# Side-chain substitutions in a minibinder against an anti-sigma factor antagonist

This site asks a binder to deal with two kinds of chemistry side by side. On the target, an anti-sigma factor antagonist from Micromonosporaceae, aromatic and aliphatic side chains lie among charged and polar groups, and covering one kind can take water away from the other. All structures and binding effects described here are computed predictions, not experimental findings.

Target sequence: MRATITEHRPDVAVLHLRGELDADTSNELRVVLAELLERPVPRIVVDLTELKFCDSIGLSTFIISKEVIVARGGWLSFASADPFLTKLLRTVGLSRYFAIFPEVDDAIAAGQL

Starting binder sequence: SEDEEVEEDLEEILELIAESGEGEDFRDAILEIVEEFRRRGLRRPLRRVIKENKKDLKELREDVREMGISPKRANRFIAELFYFSLVFVFLQQ

Co-folded model of the target and the binder:
Amino acid sequence: MRATITEHRPDVAVLHLRGELDADTSNELRVVLAELLERPVPRIVVDLTELKFCDSIGLSTFIISKEVIVARGGWLSFASADPFLTKLLRTVGLSRYFAIFPEVDDAIAAGQL
Amino acid sequence: SEDEEVEEDLEEILELIAESGEGEDFRDAILEIVEEFRRRGLRRPLRRVIKENKKDLKELREDVREMGISPKRANRFIAELFYFSLVFVFLQQ
Repeated sequence: MRATITEHRPDVAVLHLRGELDADTSNELRVVLAELLERPVPRIVVDLTELKFCDSIGLSTFIISKEVIVARGGWLSFASADPFLTKLLRTVGLSRYFAIFPEVDDAIAAGQL
Repeated sequence: SEDEEVEEDLEEILELIAESGEGEDFRDAILEIVEEFRRRGLRRPLRRVIKENKKDLKELREDVREMGISPKRANRFIAELFYFSLVFVFLQQ
């Protein structure tokens, strides 16, 4: 699992995930999210284009991070979920909890206002 | 009745989870949280999470098996996912 950050204006971080997110790989995600959570008002798009798999440990990490982010006036959304991840998110009830967009640019545009 | 449908759907999910054995240690935790829904009168949220999981869990298991995940790990995955769904929906109430 690899996690990389791209900066986007205005003040949006795009978190690119690649590979598989599970109990064995979630620590890398937590480290990167902790870095983003040092921002006073985090604004994060999670780019799912190259993420193949995610389990409940990965989902819990995002839920916890979103609670902190929202408390600071920021936001966290997902973009580019494939059919498997879309079904997964719907199954667990997270498609109502997270904003999910077809593409990263859609998520950035929605977050502007 | 809708209550009987929920019980049948729950039993189908529990049978699916028990295939290959690895998801079975979630059974007691699952039943405990289901009873918490019932004690709190959360019948509609319980019915919804059970129906969504019954609809999708078998397909999700096949999806991860096509990714090369072993049958035992796939069963554990759907057991963990169903438990997660129940807990998350419960906490949103």

The starting binder meets the site with helix 3, helix 4 and the loop between them. Helix 3 runs along target F84, K87, L88, R90 and T91, the loop reaches target F53, and helix 4 spans a surface from target F53 and D55 to I63 and Y97. Both chains have an F84, so its chain is always named. Each mutant is made from, and compared with, the baseline, meaning the best design so far.

## F77L

Binding to the target is modelled for the F77L mutant, and the result is a large loss relative to the baseline. Binder F77, in helix 4, rests against target F53 and D55. With leucine there, the binder cannot be placed reliably, so no new contacts can be described. A plausible inference is that this spot needs the broad face of an aromatic ring. F77 stays.

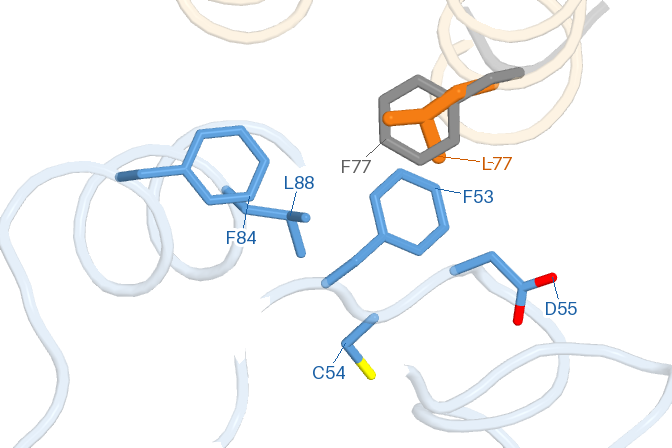
F77L, with the old side chain in gray, the new one in orange, and target F53, C54, D55, F84 and L88 in blue. These views use one predicted model apiece and draw its polar contacts as dashes; the text goes by what most predictions agree on, which may be fewer bonds.

## L81R

L81R in the binder is expected to lower affinity for the target sharply. L81, a turn further along helix 4, sits against the nonpolar target residues L88 and V92. The mutant yields no trustworthy binding arrangement. Arginine probably brings too long and polar a group into a place where it would have to shed water. The baseline is unchanged.

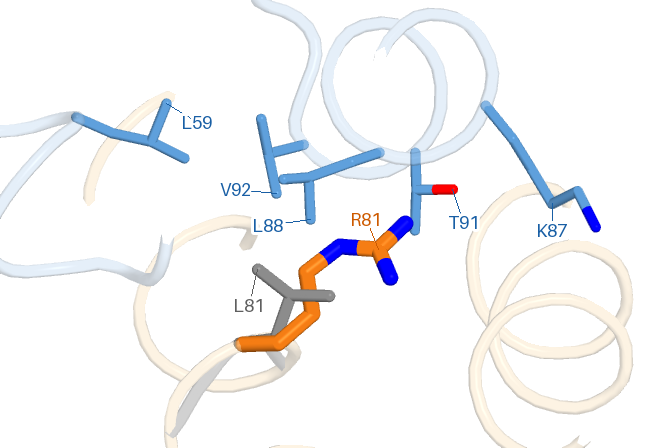
L81R laid onto the earlier design's pose, with target L59, K87, L88, T91 and V92.

## N53Y

For the N53Y mutant, we'd expect binding to be weaker than the baseline's. Binder N53, in helix 3, hydrogen-bonds to the backbone of target T91. Tyrosine leans on T91 without making that bond. Binder K55 also ceases to sit near the like-charged target R90, but any relief seems too small to pay for the lost polar contact. N53 is kept.

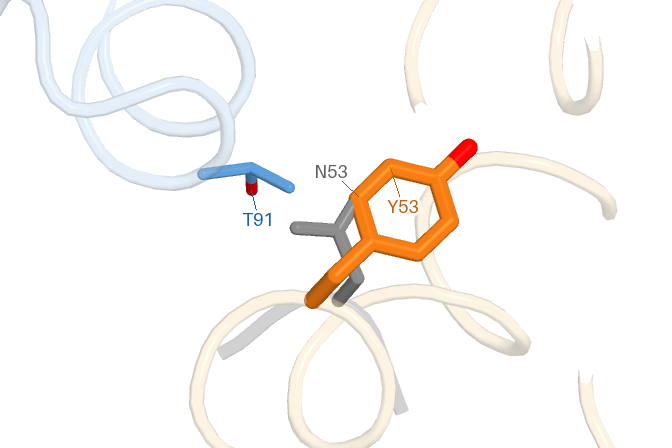
N53Y beside target T91.

## I69M

The predicted consequence of I69M is strengthened binding. This binder residue lies in the loop between helices 3 and 4 and touches target F53 both before and after, so the contacts alone do not explain the gain. Methionine is longer and more flexible than the branched isoleucine and may settle better against the ring. I69M is carried forward into the new baseline.

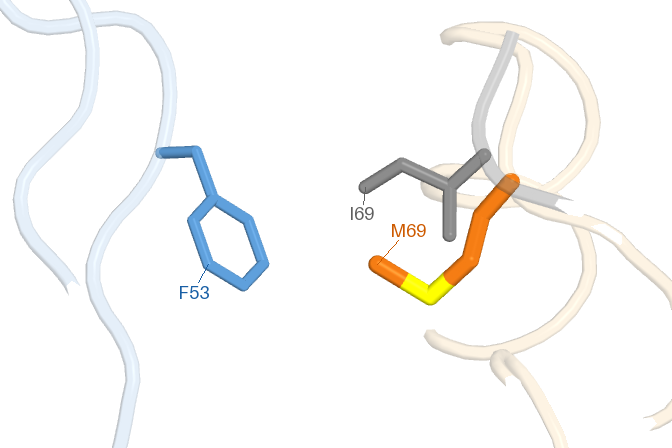
I69M beside target F53.

## L81A

When binding is modelled for the L81A mutant, the result is a loss relative to the baseline. Where leucine lies against target L88 and V92, alanine only grazes target S56 and V92. Binder V64 also loses target F53, and binder F84 loses target L59. A new salt bridge from binder E52 to target R96 does not make up the difference. A methyl group probably leaves this nonpolar space underfilled, and L81 stays.

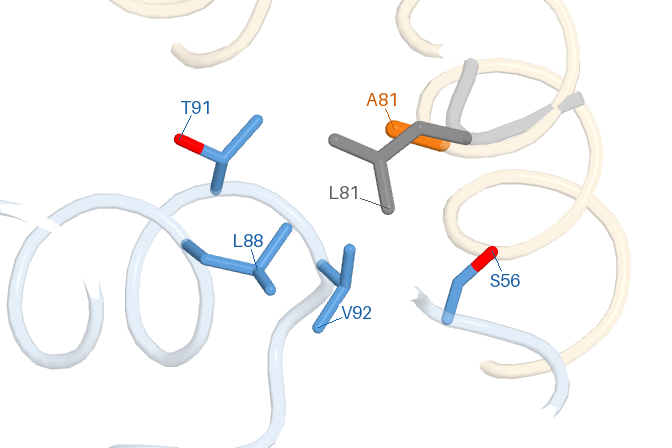
L81A with target S56, L88, T91 and V92.

## L81R again

L81R in the binder, now alongside I69M, is expected to lower affinity greatly. Once more, replacing the leucine that meets target L88 and V92 leaves no dependable model of the complex. Taken with alanine, this suggests that the position needs both adequate bulk and nonpolar character. The I69M baseline stands.

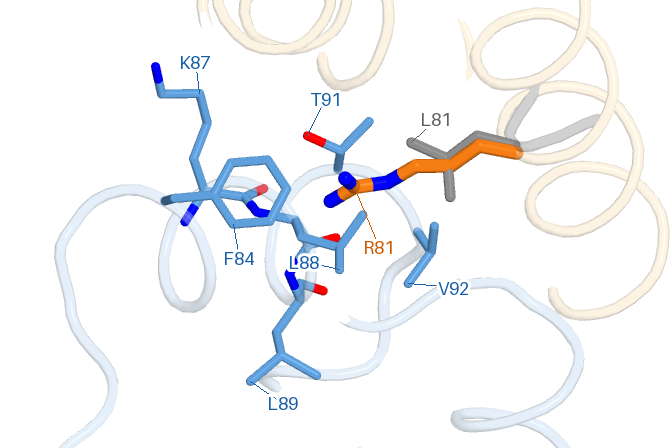
L81R laid onto the earlier design's pose, with target F84, K87, L88, L89, T91 and V92.

## R48H

For the R48H mutant, we'd expect binding to be about on par with the baseline's. Binder R48, in helix 3, touches target R96, which puts positive charges close together. Histidine makes no lasting contact with the target. Losing the repulsion may offset losing the packing, or neither may matter much. The substitution is not adopted.

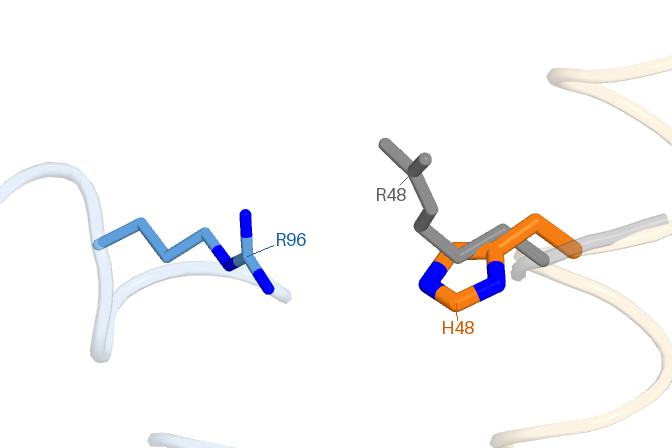
R48H with target R96.

## D25E

The predicted consequence of D25E is essentially preserved binding. Binder position 25 is in helix 2, and neither aspartate nor glutamate engages the target from there. Adding a methylene while keeping the charge, away from the interface, would be expected to do little. D25 remains.

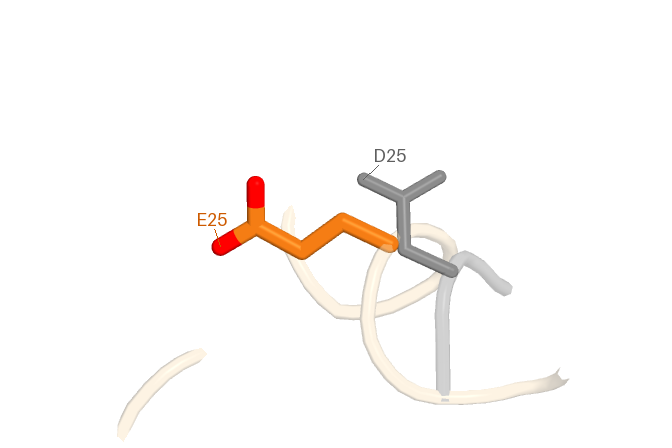
D25E, with no target residue close enough to be drawn.

## F84Y

Binding is modelled for the binder's F84Y mutant, and the result is a large loss relative to the baseline. The phenylalanine, in helix 4, nestles among target S56, L59, I63 and V92. Tyrosine contacts target S56 and S60 and gives up the nonpolar partners. Further away, binder D56 loses its hydrogen bond and packing with target T91, and binder V64 loses target F53. The added hydroxyl probably fits poorly among the aliphatic side chains and displaces the ring. Binder F84 is kept.

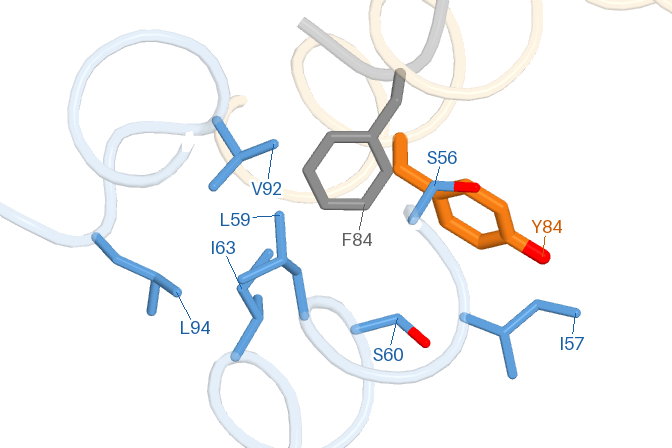
Binder F84Y with target S56, I57, L59, S60, I63, V92 and L94.

## L60M

L60M in the binder is expected to lower affinity for the target. From helix 3, L60 contacts target F84, K87, L88 and T91. Methionine keeps the others but loses target F84, and the hydrogen bond from binder N53 to the target T91 backbone also disappears. Both side chains are nonpolar, so leucine's branched shape is the likely advantage. L60 stays.

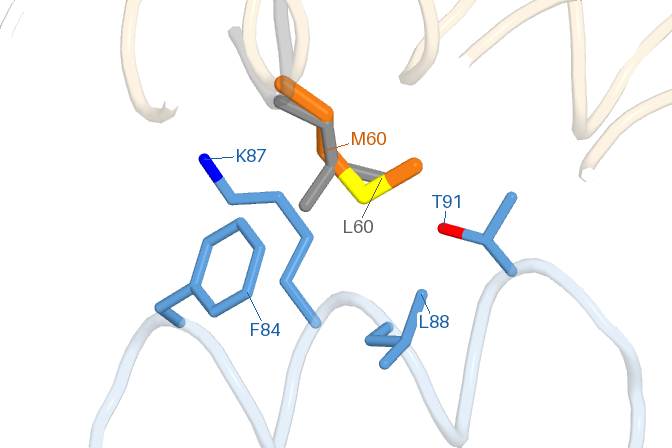
L60M with target F84, K87, L88 and T91.

## F88M

For the F88M mutant, we'd expect binding to be much weaker than the baseline's. Binder F88, in helix 4, meets target I63, L94 and Y97, and so does methionine, so the local contacts do not account for the drop. Elsewhere, binder S85 gains a hydrogen bond to the target T91 backbone, while binder D56 loses its bond to T91 and binder V64 loses target F53. A rigid ring may hold the binder in position better than a flexible chain does. F88 is retained.

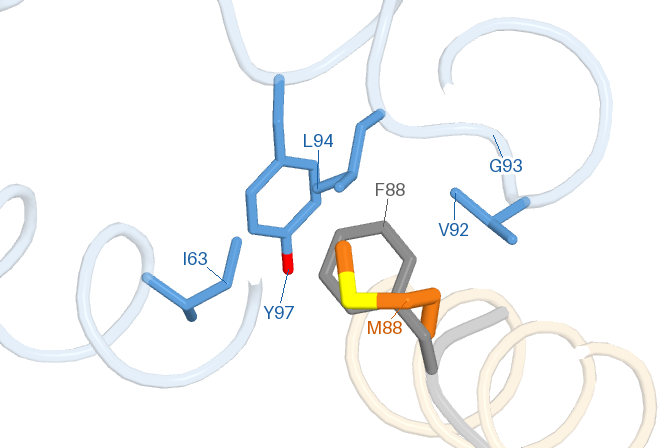
F88M with target I63, V92, G93, L94 and Y97.

## L81Q

The predicted consequence of L81Q is weakened binding. Glutamine keeps leucine's contact with target L88 and hydrogen-bonds to the backbone and side chain of target S56. However, it no longer meets target V92, and binder V64 and F84 lose target F53 and L59 respectively, as they do with alanine. The new bonds apparently do not repay the lost packing and the cost of burying an amide. Leucine stays, having fared better than alanine, arginine and glutamine.

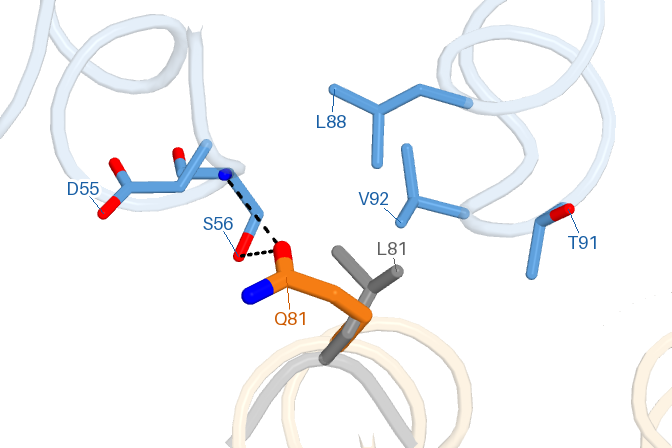
L81Q with target D55, S56, L88, T91 and V92.

## S85E

When binding is modelled for the S85E mutant, the result is a loss relative to the baseline. Serine and glutamate both touch target V92 from binder helix 4. In the mutant, binder N53 loses its bond to the target T91 backbone, binder D56 stops packing against target K87, and binder E80 comes near the like-charged target D55. A larger, charged group beside a valine may nudge the helices out of place. S85 is kept.

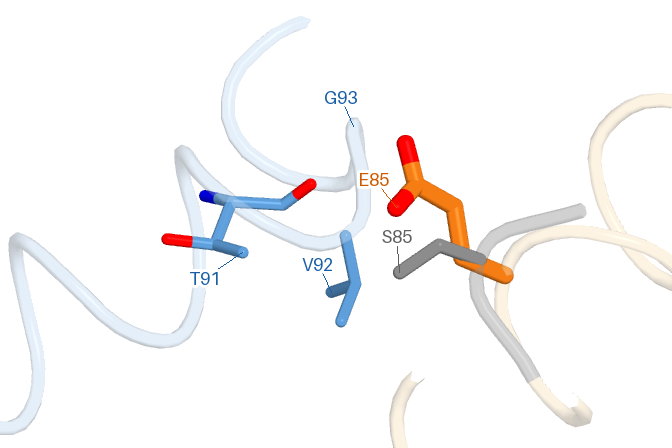
S85E with target T91, V92 and G93.

## D63N

D63N in the binder is expected to lower affinity sharply. D63, in helix 3, lies against target F84 and forms a salt bridge with target K87. Asparagine, nearly the same size but neutral, keeps the packing and loses the bridge. The only other contact change is that binder F88 reaches target G93, which makes the missing charge the likely cause. D63 stays.

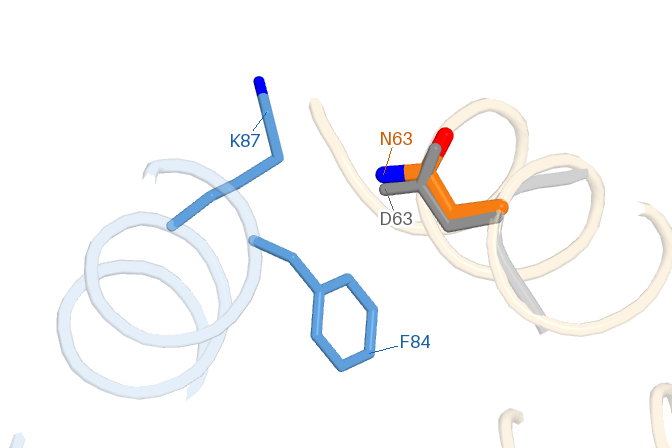
D63N with target F84 and K87.

## F77L again

For the F77L mutant made on the I69M background, we'd expect binding to be far weaker than the baseline's. Without the ring that covers target F53 and D55, the binder again has no well-defined placement. Binder M69 also touches target F53 in the baseline, but it apparently cannot stand in for that ring. The substitution is dropped.

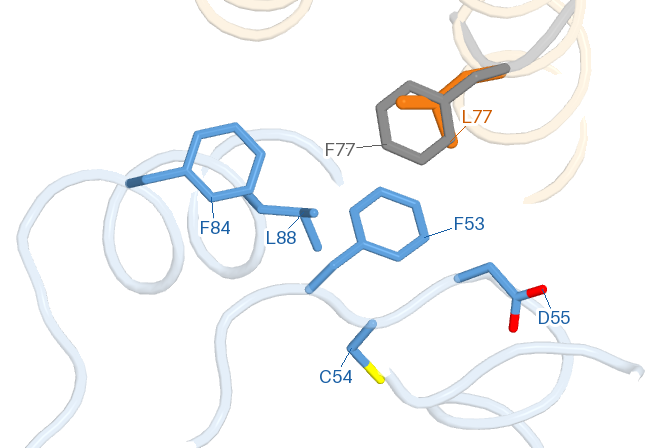
F77L with target F53, C54, D55, F84 and L88.

## F77Y

The predicted consequence of F77Y is strengthened binding. Tyrosine preserves the contacts with target F53 and D55 and adds a hydrogen bond to the backbone of target C54, the likely source of the gain. The contrast with binder position 84 suggests that an added hydroxyl pays when it finds a partner and the ring keeps its packing. F77Y joins I69M in the baseline.

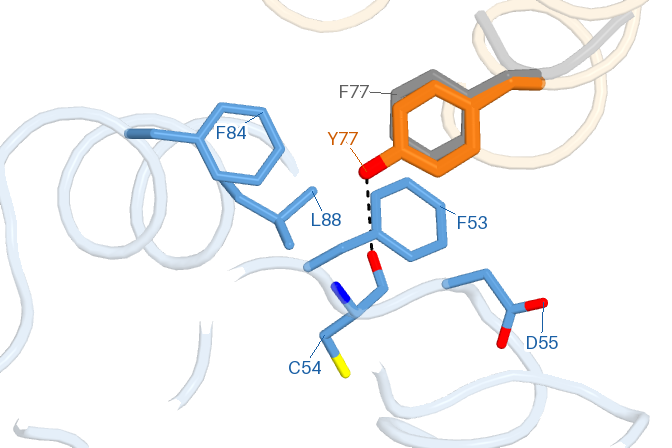
F77Y with target F53, C54, D55, F84 and L88.

## R61H

Binding is modelled for the R61H mutant, and the result is a loss relative to the new baseline. Neither residue at this binder helix 3 position holds a contact with the target, so direct contacts offer no explanation. Other contacts shift: binder L57 gains target T91, while binder D56 loses packing with target K87 and binder V64 loses target F53. An indirect effect through the helix is possible, since histidine favors helices less than arginine does. R61 remains.

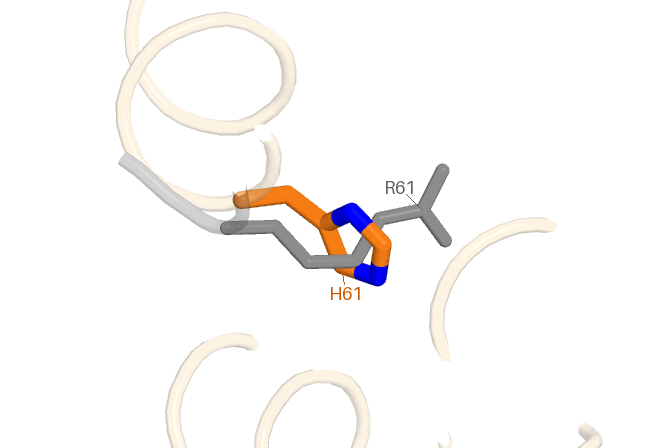
R61H, with no target residue close enough to be drawn.

## N53L

N53L in the binder is expected to lower affinity greatly. Leucine is close to asparagine in size, but its side chain cannot hydrogen-bond to the backbone of target T91 and only brushes that residue. Binder D56 also loses packing with target K87. Binder R48 and K55 no longer sit near the like-charged target R96 and R90, which does not rescue the mutant. As with tyrosine, the missing backbone bond is the probable cost. N53 is kept.

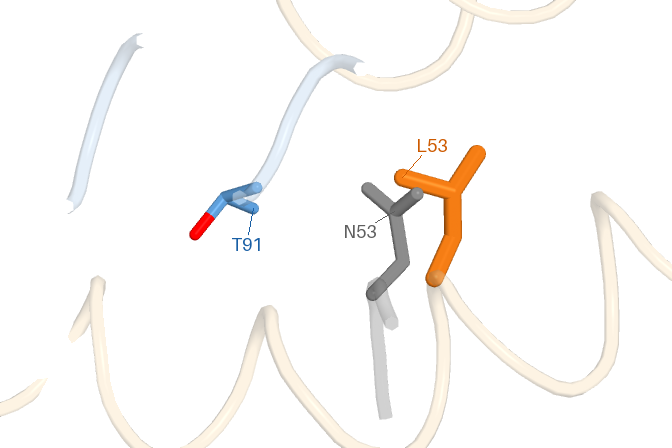
N53L beside target T91.

## I69M/F77Y

The best design overall is I69M/F77Y. It is predicted to bind far better than the starting design, and its interface is modelled with confidence.

Final binder sequence: SEDEEVEEDLEEILELIAESGEGEDFRDAILEIVEEFRRRGLRRPLRRVIKENKKDLKELREDVREMGMSPKRANRYIAELFYFSLVFVFLQQ

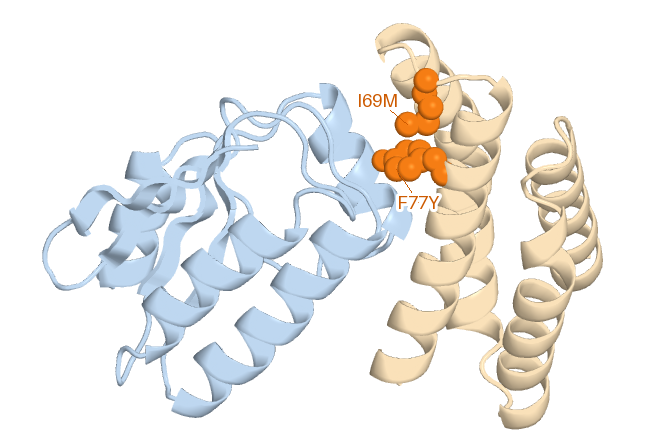
The whole final complex, with the target in pale blue, the binder in pale orange and the I69M/F77Y side chains as orange spheres.

## What this target wants from a binder

The predictions favor a closely fitted nonpolar center. On binder helix 4, that means leucine at 81 against target L88 and V92, phenylalanine at 84 against target L59, I63 and V92, and phenylalanine at 88 against target I63, L94 and Y97. On helix 3, leucine at 60 reaches target F84 and L88. Around target F53, they favor methionine at binder position 69 and an aromatic ring at 77, preferably a tyrosine that can bond to the target C54 backbone.

Beside this center, the predictions favor specific polar partners: binder N53 for the target T91 backbone, and a negative charge at binder position 63 for target K87. Binder E52, D56 and E59 also pair with target K87 or R90, though no mutant tests them. Binder positions 25 and 48 tolerate the substitutions tried.

In the binder, the predictions argue against removing the rings at 77 or 88, adding a hydroxyl at 84, placing a small or polar residue at 81, neutralizing 63, or trading the hydrogen bond at 53 for nonpolar bulk. They also disfavor methionine at 60, glutamate at 85 and histidine at 61, even though the last makes no lasting contact with the target.